# A minibinder against a MarR family protein

The target, a MarR family protein from Parasporobacterium paucivorans: MNEMRNTHFEILHSFRKLNISSLMPNITHCEFGTLKTIKQCSWENMDKGVRICMLAERLDVAAPAVSRTIRSLEQKEFVIRAIDENDRRNVFVELTAEGEEMLMQMENIMEDFSSAVMDKVGSENMEKLNYHLKQLYEVSKEELELRKNNDRKENTDNGQNI

The starting binder, 82 residues long: MKSQDEVLDEMKNSENEANRRAYELIEEQVPGSKYARAVLAKYLLEAQKTFDGTVEEFLPIAKEAVIRYVGGKLLYALQFGN

Predicted complex (target, then binder):
């Protein structure tokens, strides 16, 4: 009975209910995610700087929420704000040395957790999972494109219900 | 500090065959994210410096690193939504 309730939908939902944030008592998940995103954007845009709008876009959250998280991180001295000398309307966000150290510590904790999980699941099973997820994405993309072209008869080779 | 492109170019054009072969593996397995490939390249370039073995012995290590990186990103995304 309970096993029959664990559909694909229920399994995905169950992952989101795991309290993995409990492994990081010193910062919130939002703060950790924001620190990681600053580091990634910094490496992607080495000469251009990192702005709050870039973080909001990458994190897929509203800019006011990112601004609150940045203010919290700034109060903790994990980030600083810097003004673009060539355009004072541009405000950049940078990791401090303390922020980089905190990020590294939390990344190590999360990597240890992930590694333990993957060791128990096994590399062959993880490889198969990764392959099938990619396959699901590619087929979904192709099907969506086919349906966007449904106004053209010569593009509807579907002998079936598609 | 080297840019993502400089790290990838270093691996691609390395005089060390193990690095060149590992670069091909990264390109094949992670084509959609330059950031992911650069992270893996940085890790594997460092690992190769201390590796005492043949190219054929290094490649399984490189493949395992790719599997674990991708799997770790998937696990994180499932738990936090990205």
């Amino acid at each position: 009975m309970n096993e029959m309730r664990n559909t694909h939908f229920e399994i995905l939902h169950s992952f989101r209910k795991l309290n993995i944030s409990s492994l990081m008592p010193n910062i919130t998940h939002c703060e950790f995610g924001t620190l990681k995103t600053i580091k990634q954007c910094s490496w992607e845009n080495m000469d251009k700087g990192v702005r709050i709008c870039m973080l909001a876009e990458r994190l897929d959250v509203a800019a006011p929420a990112v601004s609150r998280t940045i203010r919290s991180l700034e109060q903790k001295e994990f980030v600083i704000r810097a003004i673009d000398e060539n355009d004072r309307r541009n405000v950049f966000v940078e990791l401090t040395a303390e922020g980089e150290e905190m990020l590294m510590q939390m990344e190590n904790i999360m990597e240890d957790f992930s590694s333990a999980v993957m060791d128990k699941v096994g590399s062959e099973n993880m490889e198969k999972l990764n392959y099938h997820l990619k396959q699901l994405y590619e087929v979904s993309k192709e099907e969506l494109e086919l349906r966007k072209n449904n106004d053209r008869k010569e593009n509807t080779d579907n002998g079936q219900n598609i | 500090m080297k840019s993502q492109d400089e790290v990838l170019d270093e691996m691609k054009n390395s005089e060390n065959e193990a690095n060149r072969r590992a670069y091909e593996l990264i390109e094949e397995q992670v084509p959609g994210s330059k950031y992911a490939r650069a992270v893996l390249a940085k890790y594997l370039l460092e690992a190769q410096k201390t590796f005492d073995g043949t190219v054929e012995e290094f490649l399984p290590i490189a493949k395992e690193a790719v599997i674990r990186y991708v799997g770790g990103k998937l696990l994180y995304a499932l738990q936090f939504g990205n």

The site is largely helical. Binder helix 4 lies against hydrophobic target residues, including Phe15, Ile20, Val117 and Leu133, and forms salt bridges with the target's Asp119 and Glu127. The binder's N-terminus and helix 3 meet target Trp43.

Every structure and binding effect here is a model's estimate, and none is measured. Each variant makes one or more swaps in the baseline, the best binder so far.

## Helix 4 and the N-terminal loop

How does p.Val70His, in helix 4, fare against the baseline?

Result: About equally, by prediction. Valine only grazes target Asn130, while the larger histidine rests against it, and binder Lys73 no longer sits near the like-charged target Lys36. Neither change brings a clear benefit, so the baseline stays.

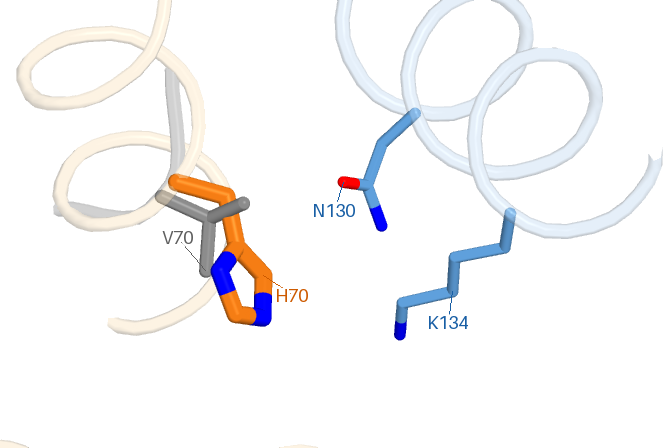
The p.Val70His swap beside target Asn130 and Lys134, with the old side chain gray, the new one orange and target residues blue. These views use one predicted model apiece and draw its polar contacts as dashes; the description keeps to bonds found in a majority of the models.

Would p.Ser3Val, in the N-terminal loop, make a stronger or weaker binder?

Result: Weaker, the model says. Serine brushes target Trp43 and Met46, whereas valine settles against Met46 alone. The contacts do not explain the loss, though a branched side chain may constrain the loop. Serine stays.

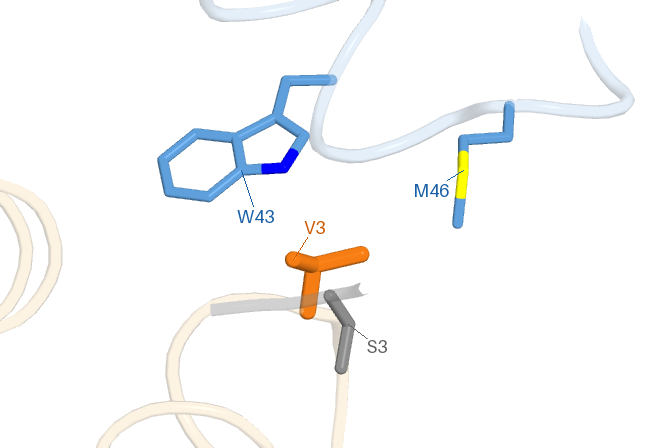
The p.Ser3Val swap near target Trp43 and Met46.

Are p.Arg68Phe, p.Val70Pro and p.Leu78Ile, together in helix 4, bad news for binding?

Result: Yes, predicted binding suffers greatly. The binder docks differently, and none of the new residues holds a steady contact. Arg68's salt bridge to target Asp119, Val70's light touch on target Asn130 and Leu78's packing against target Phe15 all disappear. Proline may disrupt the helix, but no swap is tested alone. All are dropped.

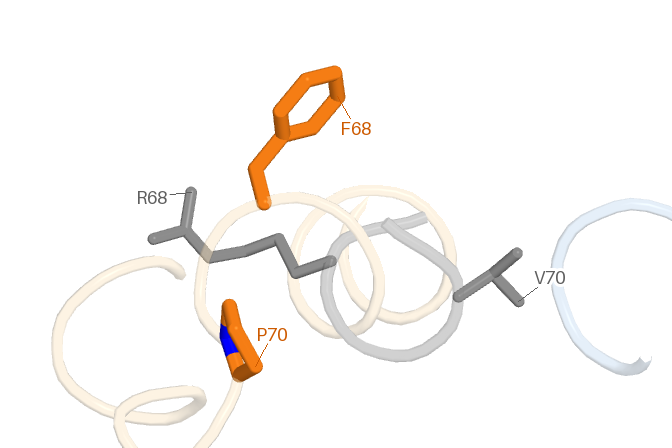
The p.Arg68Phe and p.Val70Pro swaps, with the old binder laid onto the new pose and no target residue close enough to draw.

## Helices 3 and 4

What is the call on p.Arg37Lys, in helix 3: keep, cut or indifferent?

Result: Indifferent; computed binding is flat. Both side chains are positive, and neither steadily touches the target. A backbone hydrogen bond appears between binder Glu28 and target Lys134, but the baseline stands.

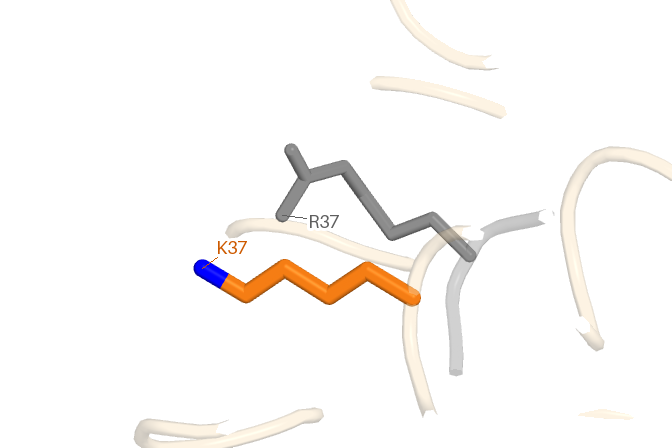
The p.Arg37Lys swap, with no target residue close enough to draw.

Would p.Leu74Gly, in helix 4, count as an affinity-maturing change?

Result: No, it sharply erodes predicted affinity. Leucine nestles against target Leu129 and Leu133. With glycine the binder shifts to another pose, where position 74 just skims target Ile80 and Glu94. Losing the side chain probably removes a hydrophobic anchor and loosens the helix, so the swap is discarded.

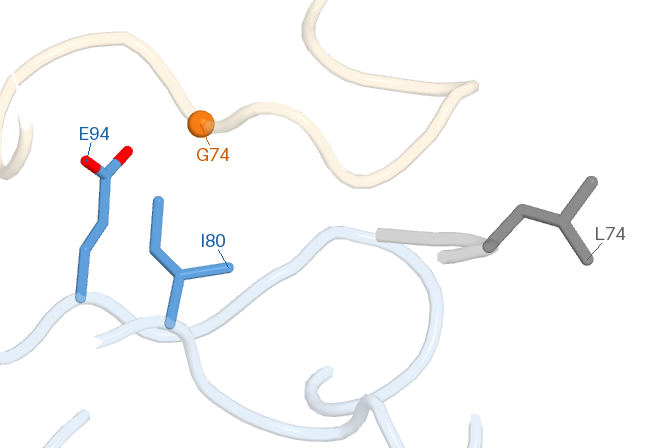
The p.Leu74Gly swap near target Ile80 and Glu94, with the old binder laid onto the new pose.

## Around target Trp43, Glu127 and Leu133

Before we order p.Gln4Met, p.Pro31Phe and p.Lys63Arg together, do they hurt binding?

Result: No, they are predicted to help, and this becomes the baseline. Met4, in helix 1, retains glutamine's contacts with target Trp43 and Glu44, and Arg63, in helix 4, preserves the salt bridge to target Glu127. In a loop where proline had no lasting contact, Phe31 reaches target Leu133, Lys134 and Tyr137. Binder Gln29 gains a hydrogen bond to target Glu127, while binder Phe80 leaves target Ile20. The new aromatic packing plausibly contributes, but the credit belongs to the set.

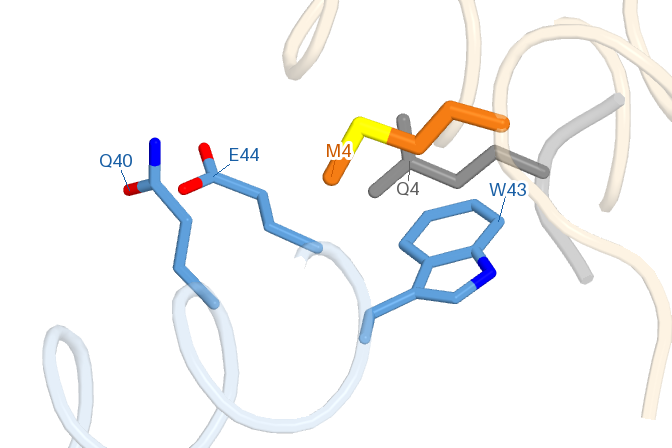
The p.Gln4Met swap beside target Gln40, Trp43 and Glu44.

How does a variant with p.Lys12Glu, p.Tyr35Phe and p.Val39Thr compare with the baseline?

Result: About equally in the model. Position 12, in helix 1, stays clear of the target with either charge. In helix 3, Phe35 lies against target Gln40 and Trp43 as tyrosine does, suggesting the hydroxyl is dispensable, and Thr39 grazes Trp43 like valine. Binder Ile67 gains a backbone hydrogen bond to target Asn130. No swap is retained.

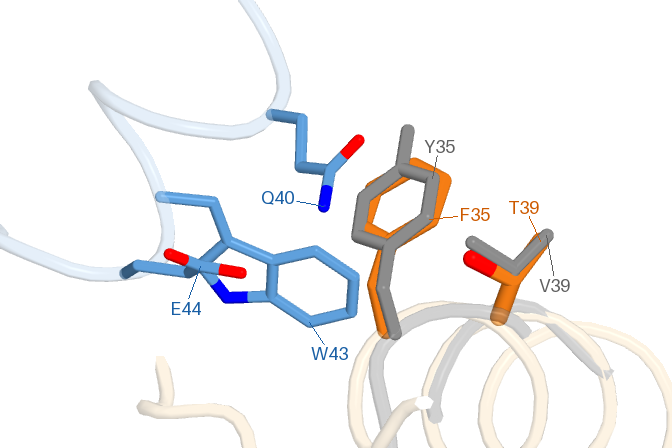
The p.Tyr35Phe and p.Val39Thr swaps near target Gln40, Trp43 and Glu44.

Would p.Arg63Thr, p.Glu64Gln and p.Leu74Phe, all in helix 4, give a stronger or weaker binder?

Result: Weaker, as computed. Short, uncharged Thr63 gives up the salt bridge to target Glu127, and Gln64 trades a hydrogen bond with target Ser123 for a faint touch on Asp119. Phe74 still meets target Leu129 and Leu133. Binder Gln29 and Val70 lose their contacts with target Glu127 and Asn130, respectively. The lost polar bonds may be responsible, though phenylalanine cannot be cleared. The baseline holds.

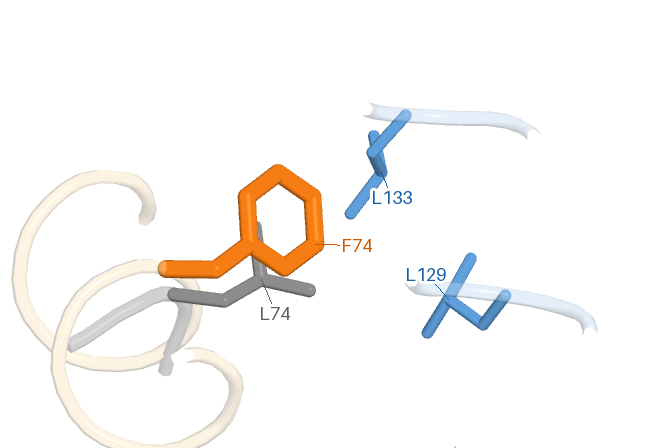
The p.Leu74Phe swap beside target Leu129 and Leu133.

Is p.Leu74Val bad news for binding?

Result: No, good news: predicted binding rises, making this the baseline. Valine keeps target Leu133 but lets go of Leu129. Along the same helix, Ile67 gains a backbone hydrogen bond to target Asn130, Arg68 meets target Ser115, and Phe80 meets target Met110. A compact side chain may let the helix settle better while still supplying the anchor that glycine lacks.

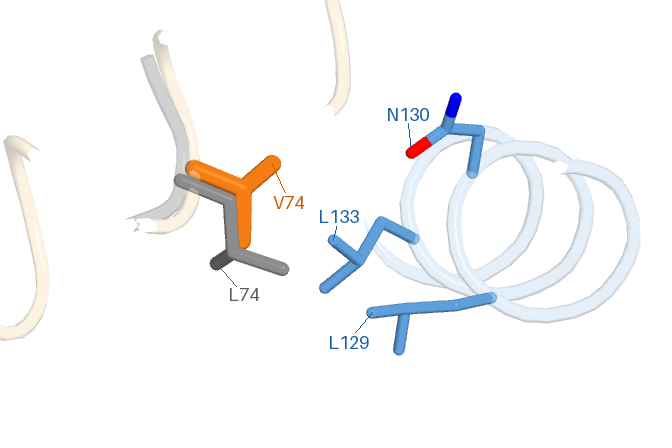
The p.Leu74Val swap near target Leu129, Asn130 and Leu133.

## The end of helix 4 and the neighboring helices

Keep, cut or indifferent on p.Gln79Phe, near the end of helix 4?

Result: Keep; modelled binding improves, and the variant becomes the baseline. Glutamine rests on target Ile20 alone, while phenylalanine also engages target Phe15 and Phe113. A ring probably suits this oily, aromatic pocket better than a polar amide.

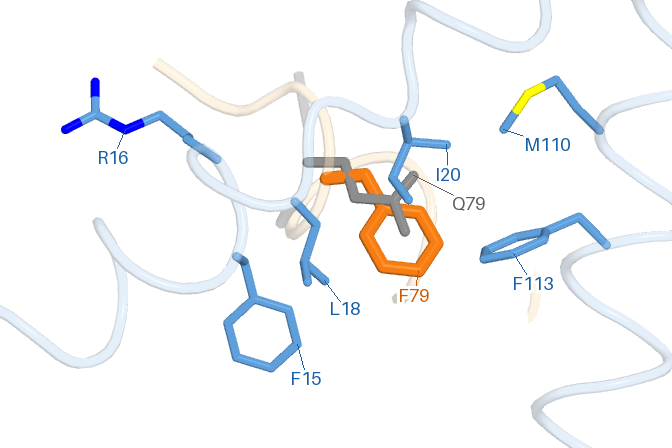
The p.Gln79Phe swap among target residues including Phe15, Ile20 and Phe113.

Does p.Ala36Ser, in helix 3, mature affinity?

Result: No, expected affinity stays flat. Neither residue makes lasting contact with the target, so the added hydroxyl apparently has little to offer. Alanine stays.

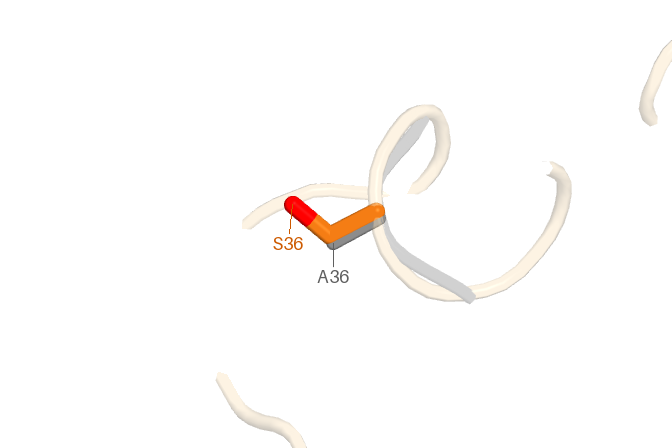
The p.Ala36Ser swap, with no target residue close enough to draw.

If we order p.Met4Phe, p.Glu28Arg and p.Leu75Gln together, will binding be hurt?

Result: Yes, binding is predicted to suffer. Phe4 keeps methionine's contacts with target Trp43 and Glu44. Arg28, in helix 2, loses the backbone hydrogen bond to target Lys134. In helix 4, Leu75 lies against target Ser114, Val117 and Met118; glutamine keeps the first two and hydrogen-bonds to Ser114, but loses Met118. Burying an amide there may be costly, although the swaps are not separated. None is kept.

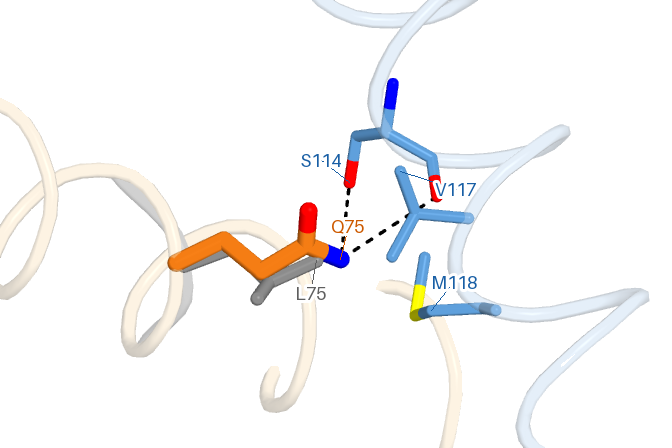
The p.Leu75Gln swap beside target Ser114, Val117 and Met118.

How does the combination of p.Glu28Lys, p.Gly72Ala and p.Gly81Glu fare?

Result: About as well as the baseline, by prediction. Lys28 maintains the backbone hydrogen bond to target Lys134, and Ala72, in helix 4, brushes target Met118 as glycine does. In the final loop, Glu81 loses glycine's slight contact with target Arg16, while binder Asn82 gains a backbone hydrogen bond to that arginine and touches target Leu12. The baseline is unchanged.

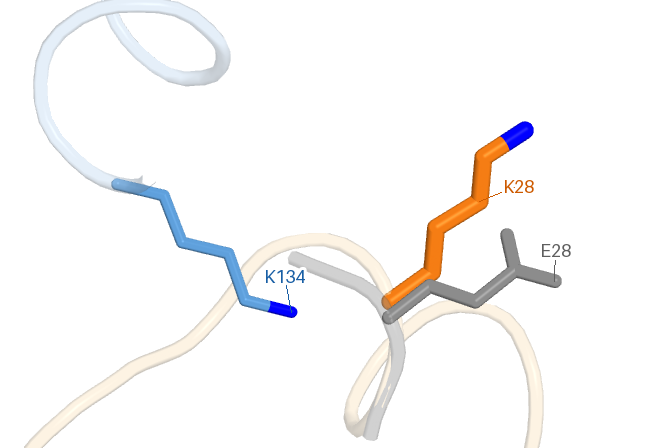
The p.Glu28Lys swap from the combined variant, beside target Lys134.

Would p.Glu28Lys alone make a stronger or weaker binder?

Result: Neither; computed binding is comparable. The hydrogen bond to target Lys134 survives the charge reversal, presumably because it involves the backbone. Glutamate stays.

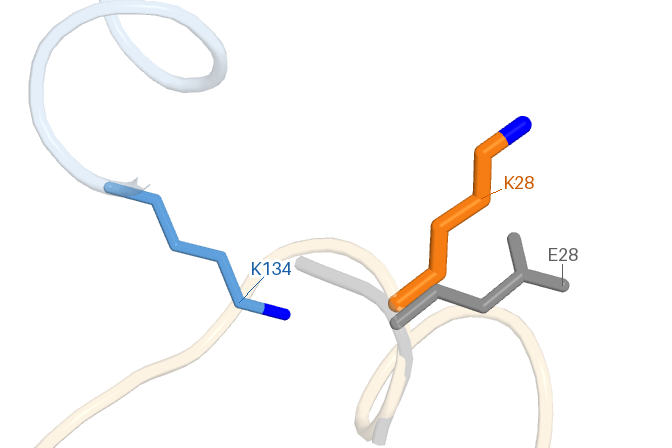
The p.Glu28Lys swap on its own, beside target Lys134.

Are p.Arg63Lys, p.Val70Ile and p.Phe79Leu, all in helix 4, bad news for binding?

Result: Yes, modelled binding suffers. Lys63 keeps the salt bridge to target Glu127, and Ile70 still rests on target Asn130. Leu79 retains target Ile20 and Phe113 but exchanges Phe15 for Leu18. Binder Phe31, Leu75 and Phe80 lose target Leu133, Met118 and Ser21, respectively. Removing the ring may loosen the fit, but the cause is not isolated, and the set is dropped.

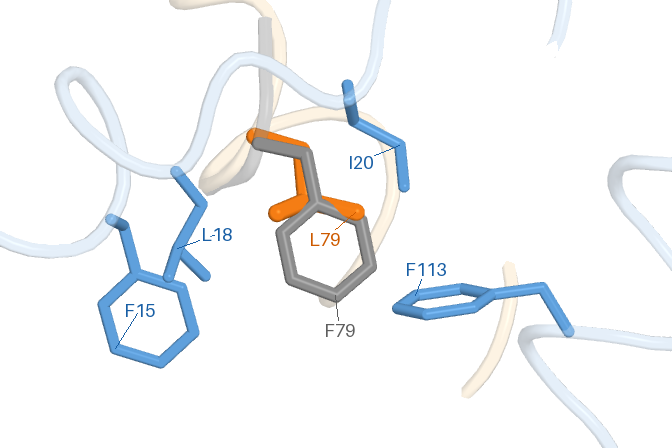
The p.Phe79Leu swap among target Phe15, Leu18, Ile20 and Phe113.

## The whole interface

The best design carries p.Gln4Met, p.Pro31Phe, p.Lys63Arg, p.Leu74Val and p.Gln79Phe. It is predicted to bind far better than the start, through a confidently modelled interface.

Its sequence: MKSMDEVLDEMKNSENEANRRAYELIEEQVFGSKYARAVLAKYLLEAQKTFDGTVEEFLPIAREAVIRYVGGKVLYALFFGN

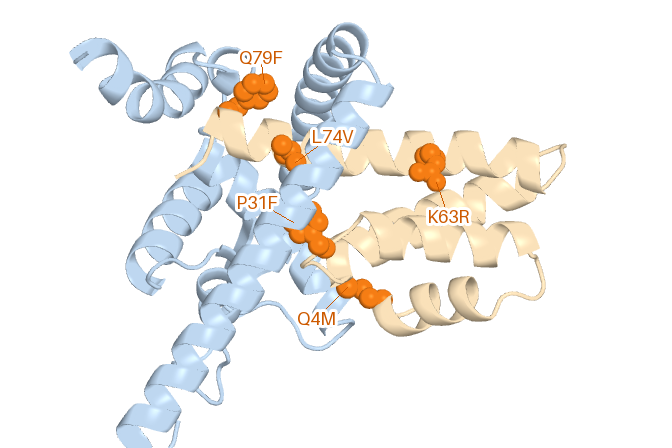
The final complex, with the target pale blue, the binder pale orange and side chains that differ from the start shown as orange spheres.

What does this target want? The predictions favor a hydrophobic face on binder helix 4: compact Val74 against target Leu133, and aromatic Phe79 among target Phe15, Ile20 and Phe113. Each is supported by a single swap. Binder Leu75, Leu78 and Phe80 extend that face.

On the less direct evidence of contacts and combined swaps, the predictions also favor a ring at binder position 31, beside target Tyr137, and packing from binder Met4 and Tyr35 against target Trp43. They support positive side chains at binder positions 63 and 68, for target Glu127 and Asp119, and Glu64 for target Ser123.

They argue against glycine at binder position 74 and valine at 3. More tentatively, they discourage proline within helix 4, a polar residue at 75, and giving up either salt bridge.